# Editing a minibinder against an Echinicola DUF6265 protein

The target is a DUF6265 family protein from Echinicola, possibly a single domain of it.

Target sequence: MMKNTLLSILFILVSLFYSQAQEVILQEKGFEAAGAEIADLSWMVGYWKGPGLNGECDELWMPAQDNSMIGVFRYSEKGKLIFTEYMAIEEEKRKINLKVKHFSANFSPWEEKDHWVNFPLIKIEGQTAYFNGLTIQRSGDKMTIKLVMEHNGAYSVTTFEYDRFEL

The starting binder is a helical design of 84 residues: MKKFKTFDELYDDFEELVEKYLEENPEEVEGKSPLKVAELFFDTEDGEEFLESAENSSVQDDFVASSLMEAPIVVEKYRMRKAE

Predicted complex (target, then binder):
């Protein structure tokens, strides 16, 4: 009884500490996602800029083609490129996954050849996409990205706030 | 009375520890990606103690997320300076 009560209390307290991350959903491996089509993410297409981390960020998403969307991300400090990301969103049989690789300023890869950072889609509600640990939400010409980081069972959220720009 | 560090103060401490690790362990980190080097740093006693210290700060959630994302960035910036 007491051990089960303490474990329940700890689980509740961890959930309360992530109240400010209520727009980010975490699911266990093997969860059953709601089906979606890549066209349901068409609102992400465009060029987006805003502050992030300790500098400036921009991000470009291309229109869907062949059940995929391609994107790139740049992080700069004081006008100097620090790292980039190559991003892809893929659909197969109504399952969607967002995956990322990182590159140095000289475009040398950080991940191994066969490794991607993956964010499987949980659900889409209007112009909000809930990937596992990553939520992307658009409102007009603004887009917010919230990313969950985990360390030793504790969770925190990093937020990117974008405005839309024409190329 | 103990004061919690600001985010900027924790980031400066973090950057110094990562750079110290790079300077003291050139053979261990040579040829490895910034991501792999960051993993190695957090496996050190200094890396683990720093994360524990950050978890007890007034900016814990923001800093933990930032430090995990910033470690490979610190590695990259260090290497860029050395390549000059």
């Amino acid at each position: 009884m007491m051990k089960n009560t303490l474990l329940s209390i700890l689980f509740i307290l961890v959930s309360l500490f992530y109240s400010q991350a209520q727009e980010v959903i975490l699911q266990e491996k093997g969860f059953e996602a709601a089906g979606a089509e890549i066209a349901d993410l068409s609102w992400m297409v465009g060029y987006w800029k805003g502050p992030g981390l300790n500098g400036e960020c921009d991000e470009l998403w291309m229109p869907a083609q062949d059940n995929s969307m391609i994107g790139v991300f740049r992080y700069s400090e004081k006008g100097k490129l620090i790292f980039t990301e190559y991003m892809a969103i893929e659909e197969e049989k109504r399952k969607i996954n967002l995956k990322v690789k990182h590159f140095s300023a000289n475009f040398s890869p950080w991940e191994e050849k066969d490794h991607w950072v993956n964010f499987p889609l949980i659900k889409i509600e209007g112009q909000t996409a809930y990937f596992n640990g990553l939520t992307i939400q658009r409102s007009g010409d603004k887009m917010t990205i919230k990313l969950v980081m985990e360390h030793n069972g504790a969770y925190s959220v990093t937020t990117f706030e974008y405005d839309r720009f024409e190329l | 009375m103990k004061k919690f560090k600001t985010f900027d103060e924790l980031y400066d401490d973090f950057e110094e520890l990562v750079e110290k690790y790079l300077e003291e362990n050139p053979e261990e980190v040579e040829g490895k990606s910034p991501l792999k080097v960051a993993e190695l740093f957090f496996d050190t006693e200094d890396g683990e103690e720093f994360l524990e210290s950050a978890e007890n700060s007034s900016v814990q959630d923001d800093f933990v997320a930032s430090s995990l994302m910033e470690a490979p960035i610190v590695v990259e910036k260090y290497r860029m300076r050395k390549a000059e």

The site spans strands and loops. Target Leu53, Tyr75, Ile82, Phe83, Trp110 and Met149 offer nonpolar surface, target Asn54, Ser104, His151 and Ser156 offer hydrogen bonds, and target Glu77 and Lys80 supply charge.

All structures and outcomes are computed rather than measured, with each effect drawn from a comparison of predicted interfaces. Each mutant is made from the incumbent, the best design so far. Residues belong to the binder unless marked as the target's.

## Glu76 to Met, Lys77 to Ala

Glu76 to Met with Lys77 to Ala severely compromises predicted affinity. In the incumbent's fourth helix, Glu76 hydrogen-bonds to target Ser104 and the backbone of target Ala105, while Lys77 forms a salt bridge with target Glu77. Neither replacement can supply that polar chemistry, and the mutant has no reliable docked position. Either loss could be responsible, and both edits are dropped.

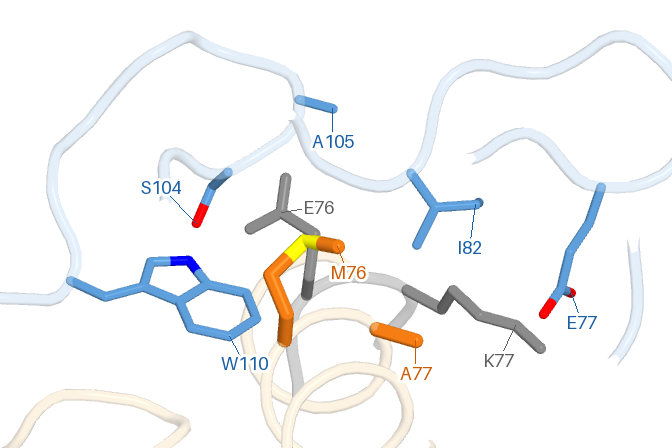
Glu76 to Met and Lys77 to Ala, with old side chains gray, new ones orange, and target residues including Glu77, Ser104 and Ala105 blue. These views use one predicted model apiece and draw its polar contacts as dashes; only those that persist from model to model count as bonds in the text.

## Pro34 to Ser, Glu76 to Ala

Compared with the incumbent, the binder carrying Pro34 to Ser and Glu76 to Ala shows a large loss of predicted affinity. Pro34, in the second helix, normally rests against target Trp110. Serine offers that ring less nonpolar surface, and alanine cannot replace the side-chain hydrogen bonds of Glu76. Docking again becomes uncertain, casting suspicion on the shared loss of Glu76. The starting design stays.

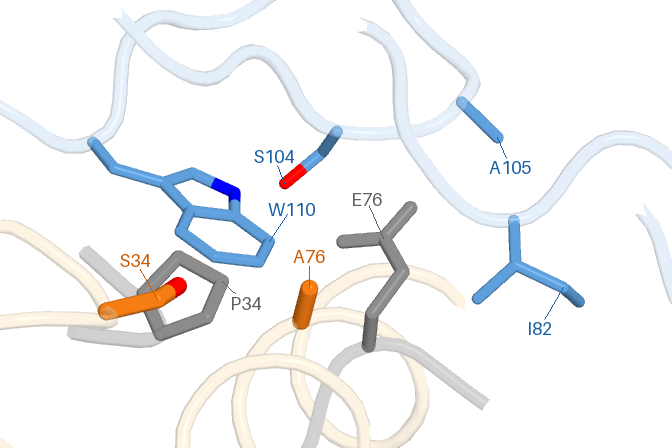
Pro34 to Ser and Glu76 to Ala, with target Ile82, Ser104, Ala105 and Trp110.

## Tyr11 to Phe, Leu68 to Val

If we introduce Tyr11 to Phe and Leu68 to Val, we expect roughly steady binding. Position 11, in the first helix, gives up only a glancing contact with target Asn54. In the fourth helix, the shorter Val68 still reaches target His151 but loses target Met149. The binder shifts and picks up contacts with target Ala154 and Tyr155, which may compensate. Neither edit is kept.

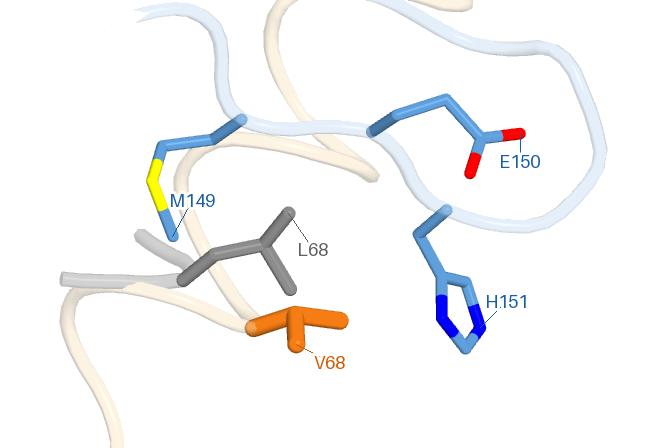
Leu68 to Val, with target Met149, Glu150 and His151.

## Ser66 to Glu, Met69 to Ala

Bottom line on Ser66 to Glu with Met69 to Ala: improved predicted binding. Local contacts in the fourth helix do not explain it. Met69 lies against target Leu53, Leu147 and Met149, whereas Ala69 only skims that area, and position 66 goes from no stable contact to grazing target Ser156.

The smaller residue at 69 may let the binder reseat. In the shifted pose, Leu35 meets target His102 and Asp43 hydrogen-bonds to target His151 and Asn152, although Ser33 loses its bond to the backbone of target Trp110. Both edits carry forward.

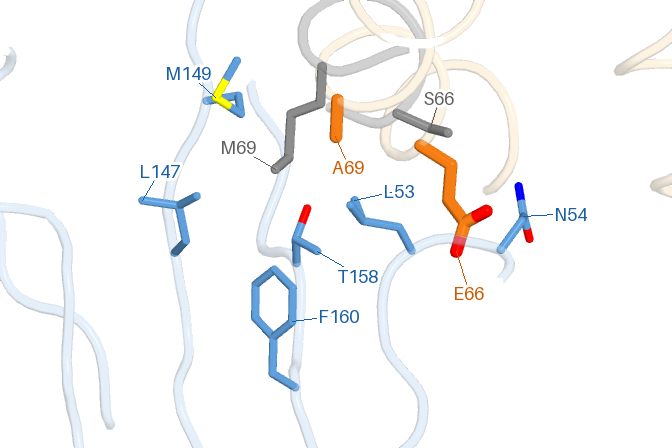
Ser66 to Glu and Met69 to Ala, with target Leu53, Leu147, Met149 and Thr158.

## Ala65 to Lys, Glu70 to Asn

Ala65 to Lys with Glu70 to Asn leaves predicted affinity about the same. Both sit in the fourth helix. Position 65 bonds to target Ser156 through its backbone, and lysine preserves that bond while leaning on the serine. Asn70 loses the glutamate's hydrogen bond to target Asn54. These changes may offset each other, and the incumbent stays.

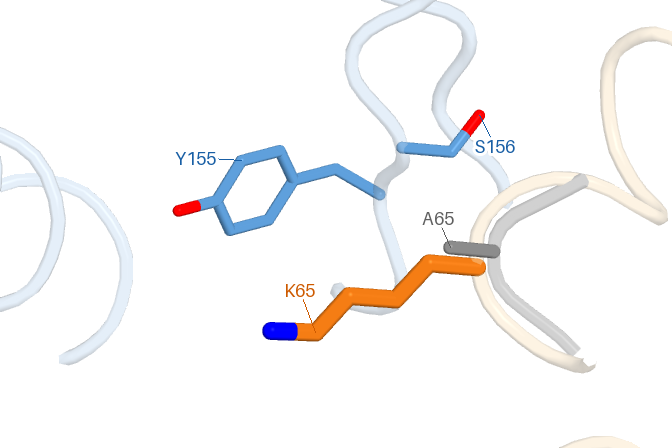
Ala65 to Lys, with target Tyr155 and Ser156.

## Leu68 to Ile, Glu70 to Asp

Against the incumbent, the mutant with Leu68 to Ile and Glu70 to Asp shows a loss of computed affinity. Asp70 keeps the hydrogen bond to target Asn54. Ile68 holds target Met149 and Ala154 but trades target Glu150 and Tyr155 for target Ser156, which loses its bond to the Ala65 backbone. Disturbed packing here is a possible cause, though valine was tolerated earlier and the shorter acid may contribute. Both edits are dropped.

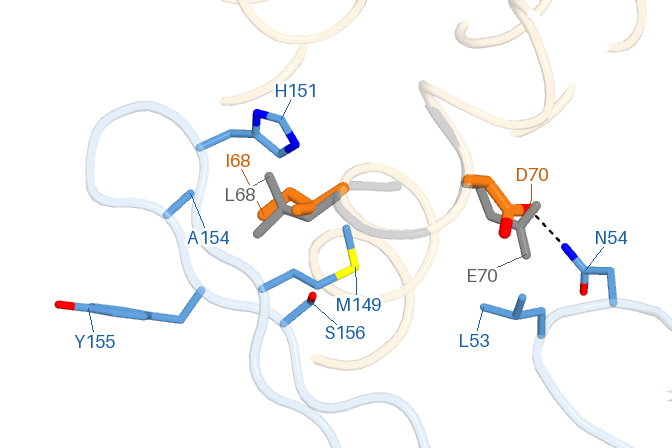
Leu68 to Ile and Glu70 to Asp, with target Asn54, Met149, Ala154 and Ser156.

## Tyr11 to Ile, Glu76 to Arg

If we introduce Tyr11 to Ile and Glu76 to Arg, we expect far looser binding. Tyr11 only brushes target Asn54, while Glu76 nestles among target Ile82, Ser104 and Trp110. Arginine replaces a hydrogen-bond acceptor with a longer, positive donor, which is the likelier reason that no dependable complex emerges. The incumbent stays.

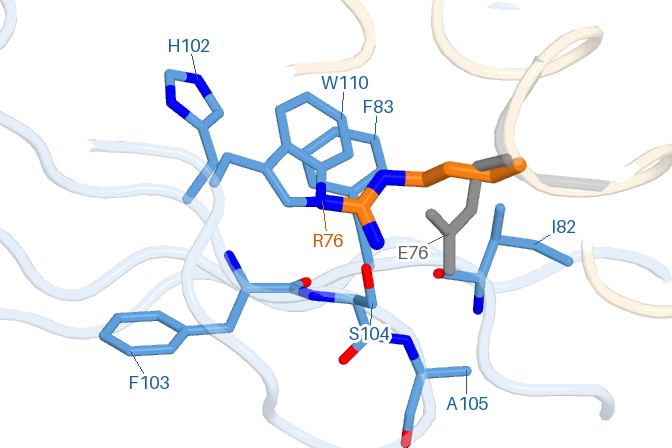
Glu76 to Arg, overlaid on the incumbent's pose, with target Ile82, Ser104, Ala105 and Trp110.

## Ser33 to Asn, Ala65 to Gly

Bottom line on Ser33 to Asn with Ala65 to Gly: stronger modelled binding. Ser33, in a loop, merely rests on target Trp110, while the longer asparagine also hydrogen-bonds to its backbone. Gly65 gives up a backbone bond to target Ser156, but Asp62 now bonds to that serine, and Leu51 regains target His151. Either the added reach at 33 or the reduced bulk at 65 could be helping. Both edits carry forward.

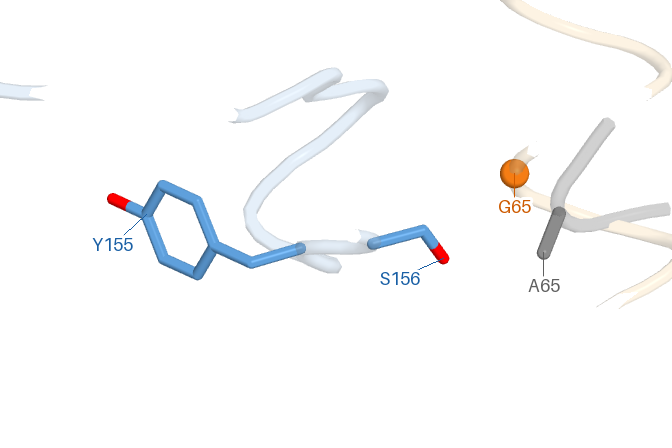
Ala65 to Gly, with target Tyr155 and Ser156.

## Asp62 to Glu, Ala69 to Met, Glu70 to Ala

The combination of Asp62 to Glu, Ala69 to Met and Glu70 to Ala spares predicted affinity. Loop position 62 loses its hydrogen bond to target Ser156, and position 70 loses its bond to the backbone of target Asn54. Met69 extends beyond target Met149 to target Leu53 and Phe160, perhaps repaying those losses. Alanine therefore does not appear essential at 69. None of these edits is kept.

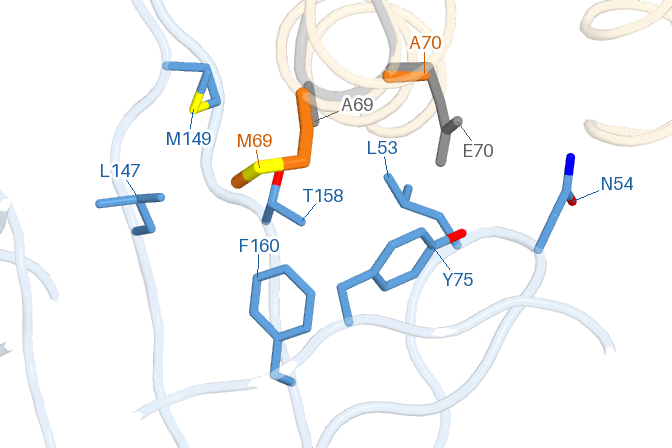
Ala69 to Met and Glu70 to Ala, with target Leu53, Asn54, Met149 and Phe160.

## Phe7 to Trp, Asp62 to Asn, Glu70 to Leu

Compared with the incumbent, the binder carrying Phe7 to Trp, Asp62 to Asn and Glu70 to Leu shows a gain in predicted affinity. In the first helix, Phe7 hardly reaches target Asn54, whereas tryptophan, with its ring NH, hydrogen-bonds to it. Position 62 moves its bond from target Ser156 to the backbone of target Val157.

Leu70 gives up a hydrogen bond but lies against target Leu53 and Asn54, and it removes a negative charge near target Glu77, plausibly easing repulsion. No edit can take sole credit, and all three carry forward.

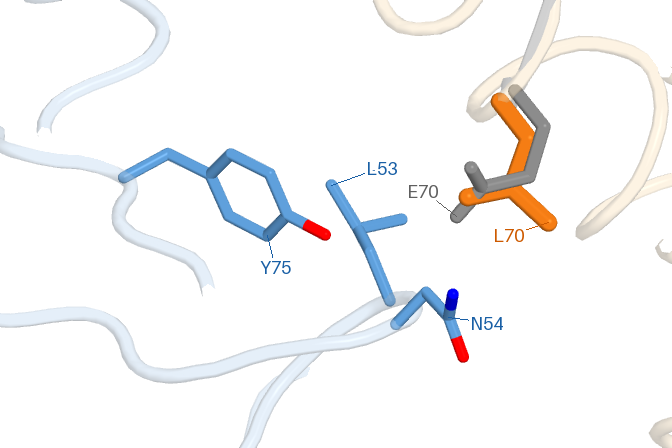
Glu70 to Leu, with target Leu53, Asn54 and Tyr75.

## Lys77 to Phe, Met80 to Pro

With Lys77 to Phe and Met80 to Pro, we expect much looser binding. Phe77 still touches target Glu77 and Ile82 but cannot form the salt bridge. Pro80 loses methionine's contacts with target Lys80, Ile82 and Ala105 and, lacking a backbone NH, may distort the fourth helix. The binder shifts, breaking the bonds from Trp7 to target Asn54 and from the Phe42 backbone to target His151. Both edits are dropped.

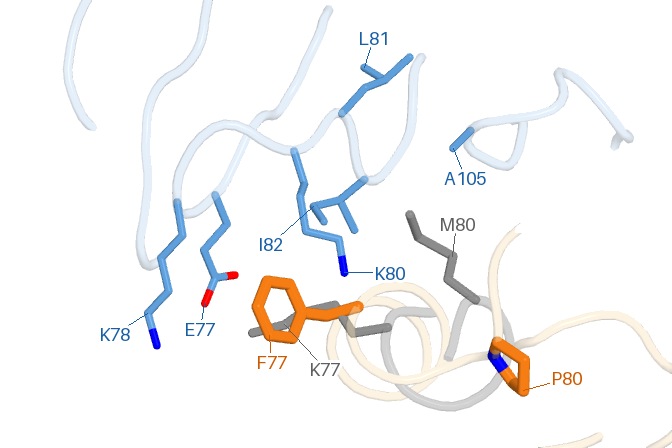
Lys77 to Phe and Met80 to Pro, with target Glu77, Lys80, Ile82 and Ala105.

## Leu70 to Lys, Glu76 to Trp

Bottom line on Leu70 to Lys with Glu76 to Trp: far poorer predicted binding. The mutant cannot be placed reliably on the target. Lysine brings charge to a position beside target Leu53, and a bulky ring replaces the carboxylate that bonds to target Ser104. Given the earlier replacements of Glu76, its loss is the probable cause. The incumbent stays.

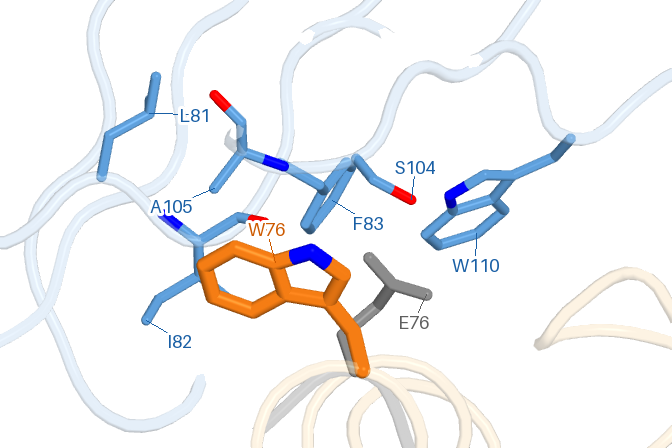
Glu76 to Trp, overlaid on the incumbent's pose, with target Ile82, Phe83, Ser104 and Trp110.

## Leu35 to Gln, Asn62 to Asp, Met80 to Gln

Together, Leu35 to Gln, Asn62 to Asp and Met80 to Gln spare computed affinity. Gln35, in the second helix, rests on target Trp110 as leucine does. Asp62 loses the bond to target Val157, and Trp7 now touches target Asn54 without bonding. Gln80 exchanges some of methionine's packing for hydrogen bonds to the backbone of target Leu81 and Ile82, possibly evening the balance. The edits are not kept.

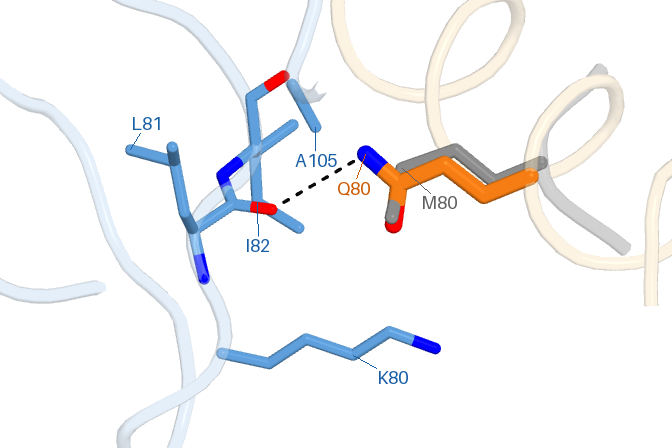
Met80 to Gln, with target Lys80, Leu81, Ile82 and Ala105.

## Asn62 to Asp, Leu70 to Lys, Met80 to Gln

Against the incumbent, the mutant with Asn62 to Asp, Leu70 to Lys and Met80 to Gln shows essentially no change in predicted affinity. Lys70 replaces leucine's packing with a salt bridge to target Glu77 and hydrogen bonds to target Tyr75 and the backbone of target Leu53. Asp62 switches from target Val157 to target Ser156, Gln80 bonds to the backbone of target Ile82, and Trp7 and Phe42 lose their hydrogen bonds.

The tolerance of Lys70 here further implicates Trp76 in the earlier pairing. The incumbent stays.

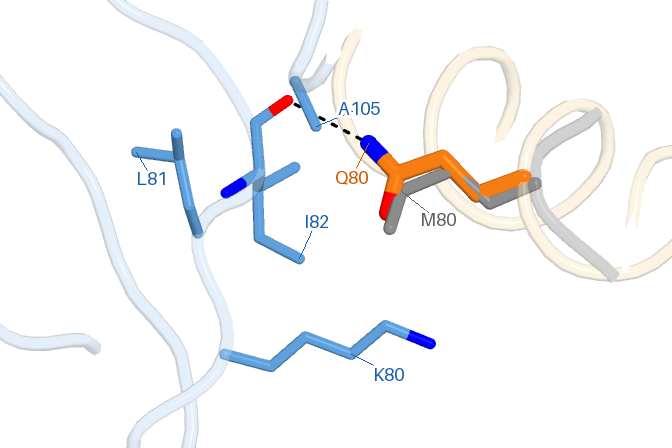
Met80 to Gln, beside target Lys80, Leu81, Ile82 and Ala105.

## Glu28 to Asp, Asn33 to Ser

If we introduce Glu28 to Asp and Asn33 to Ser, modelled binding holds about steady. Neither acid at loop position 28 engages the target. Ser33 stays against target Trp110 but loses the bond to its backbone, while Asp43 replaces Phe42 as a bonding partner of target His151. The Asn33 bond thus seems dispensable in this setting. Neither edit is kept.

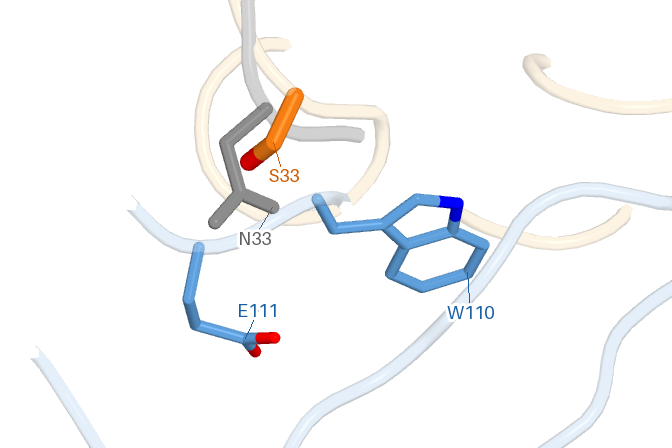
Asn33 to Ser, with target Trp110 and Glu111.

## The resulting design

The best design carries Phe7 to Trp, Ser33 to Asn, Asp62 to Asn, Ala65 to Gly, Ser66 to Glu, Met69 to Ala and Glu70 to Leu. Its predicted binding is far better than the starting design's, and its interface is modelled with confidence.

Final sequence: MKKFKTWDELYDDFEELVEKYLEENPEEVEGKNPLKVAELFFDTEDGEEFLESAENSSVQDNFVGESLALAPIVVEKYRMRKAE

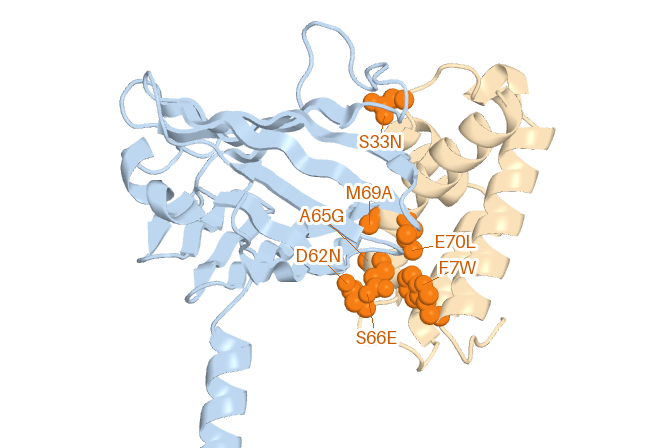
The whole final complex, with the target pale blue, the binder pale orange and side chains that differ from the start as orange spheres.

## What this target wants from a binder

The predictions favor an interface carried by the fourth helix, above all with a glutamate at 76 bonding to target Ser104. Every mutant replacing it loses reliable docking, although each also carries another edit. Lys77 and Glu84 pair with target Glu77 and Lys80, respectively. Nonpolar side chains supply the packing: Leu68 and Ala69 on target Met149, Ile73 on target Leu53, Tyr75 and Phe83, and Pro34, Leu35 and Pro72 on target Trp110.

The favored combinations include small residues at 65 and 69, leucine at 70, and hydrogen-bond donors at 7, 33 and 62. These preferences look flexible, since Ser33, Gln35, Asp62, Met69, Lys70 and Gln80 are all tolerated alongside other edits. The predictions argue against replacing Glu76, against combining Phe77 with a helical proline at 80, and, less strongly, against pairing Ile68 with Asp70.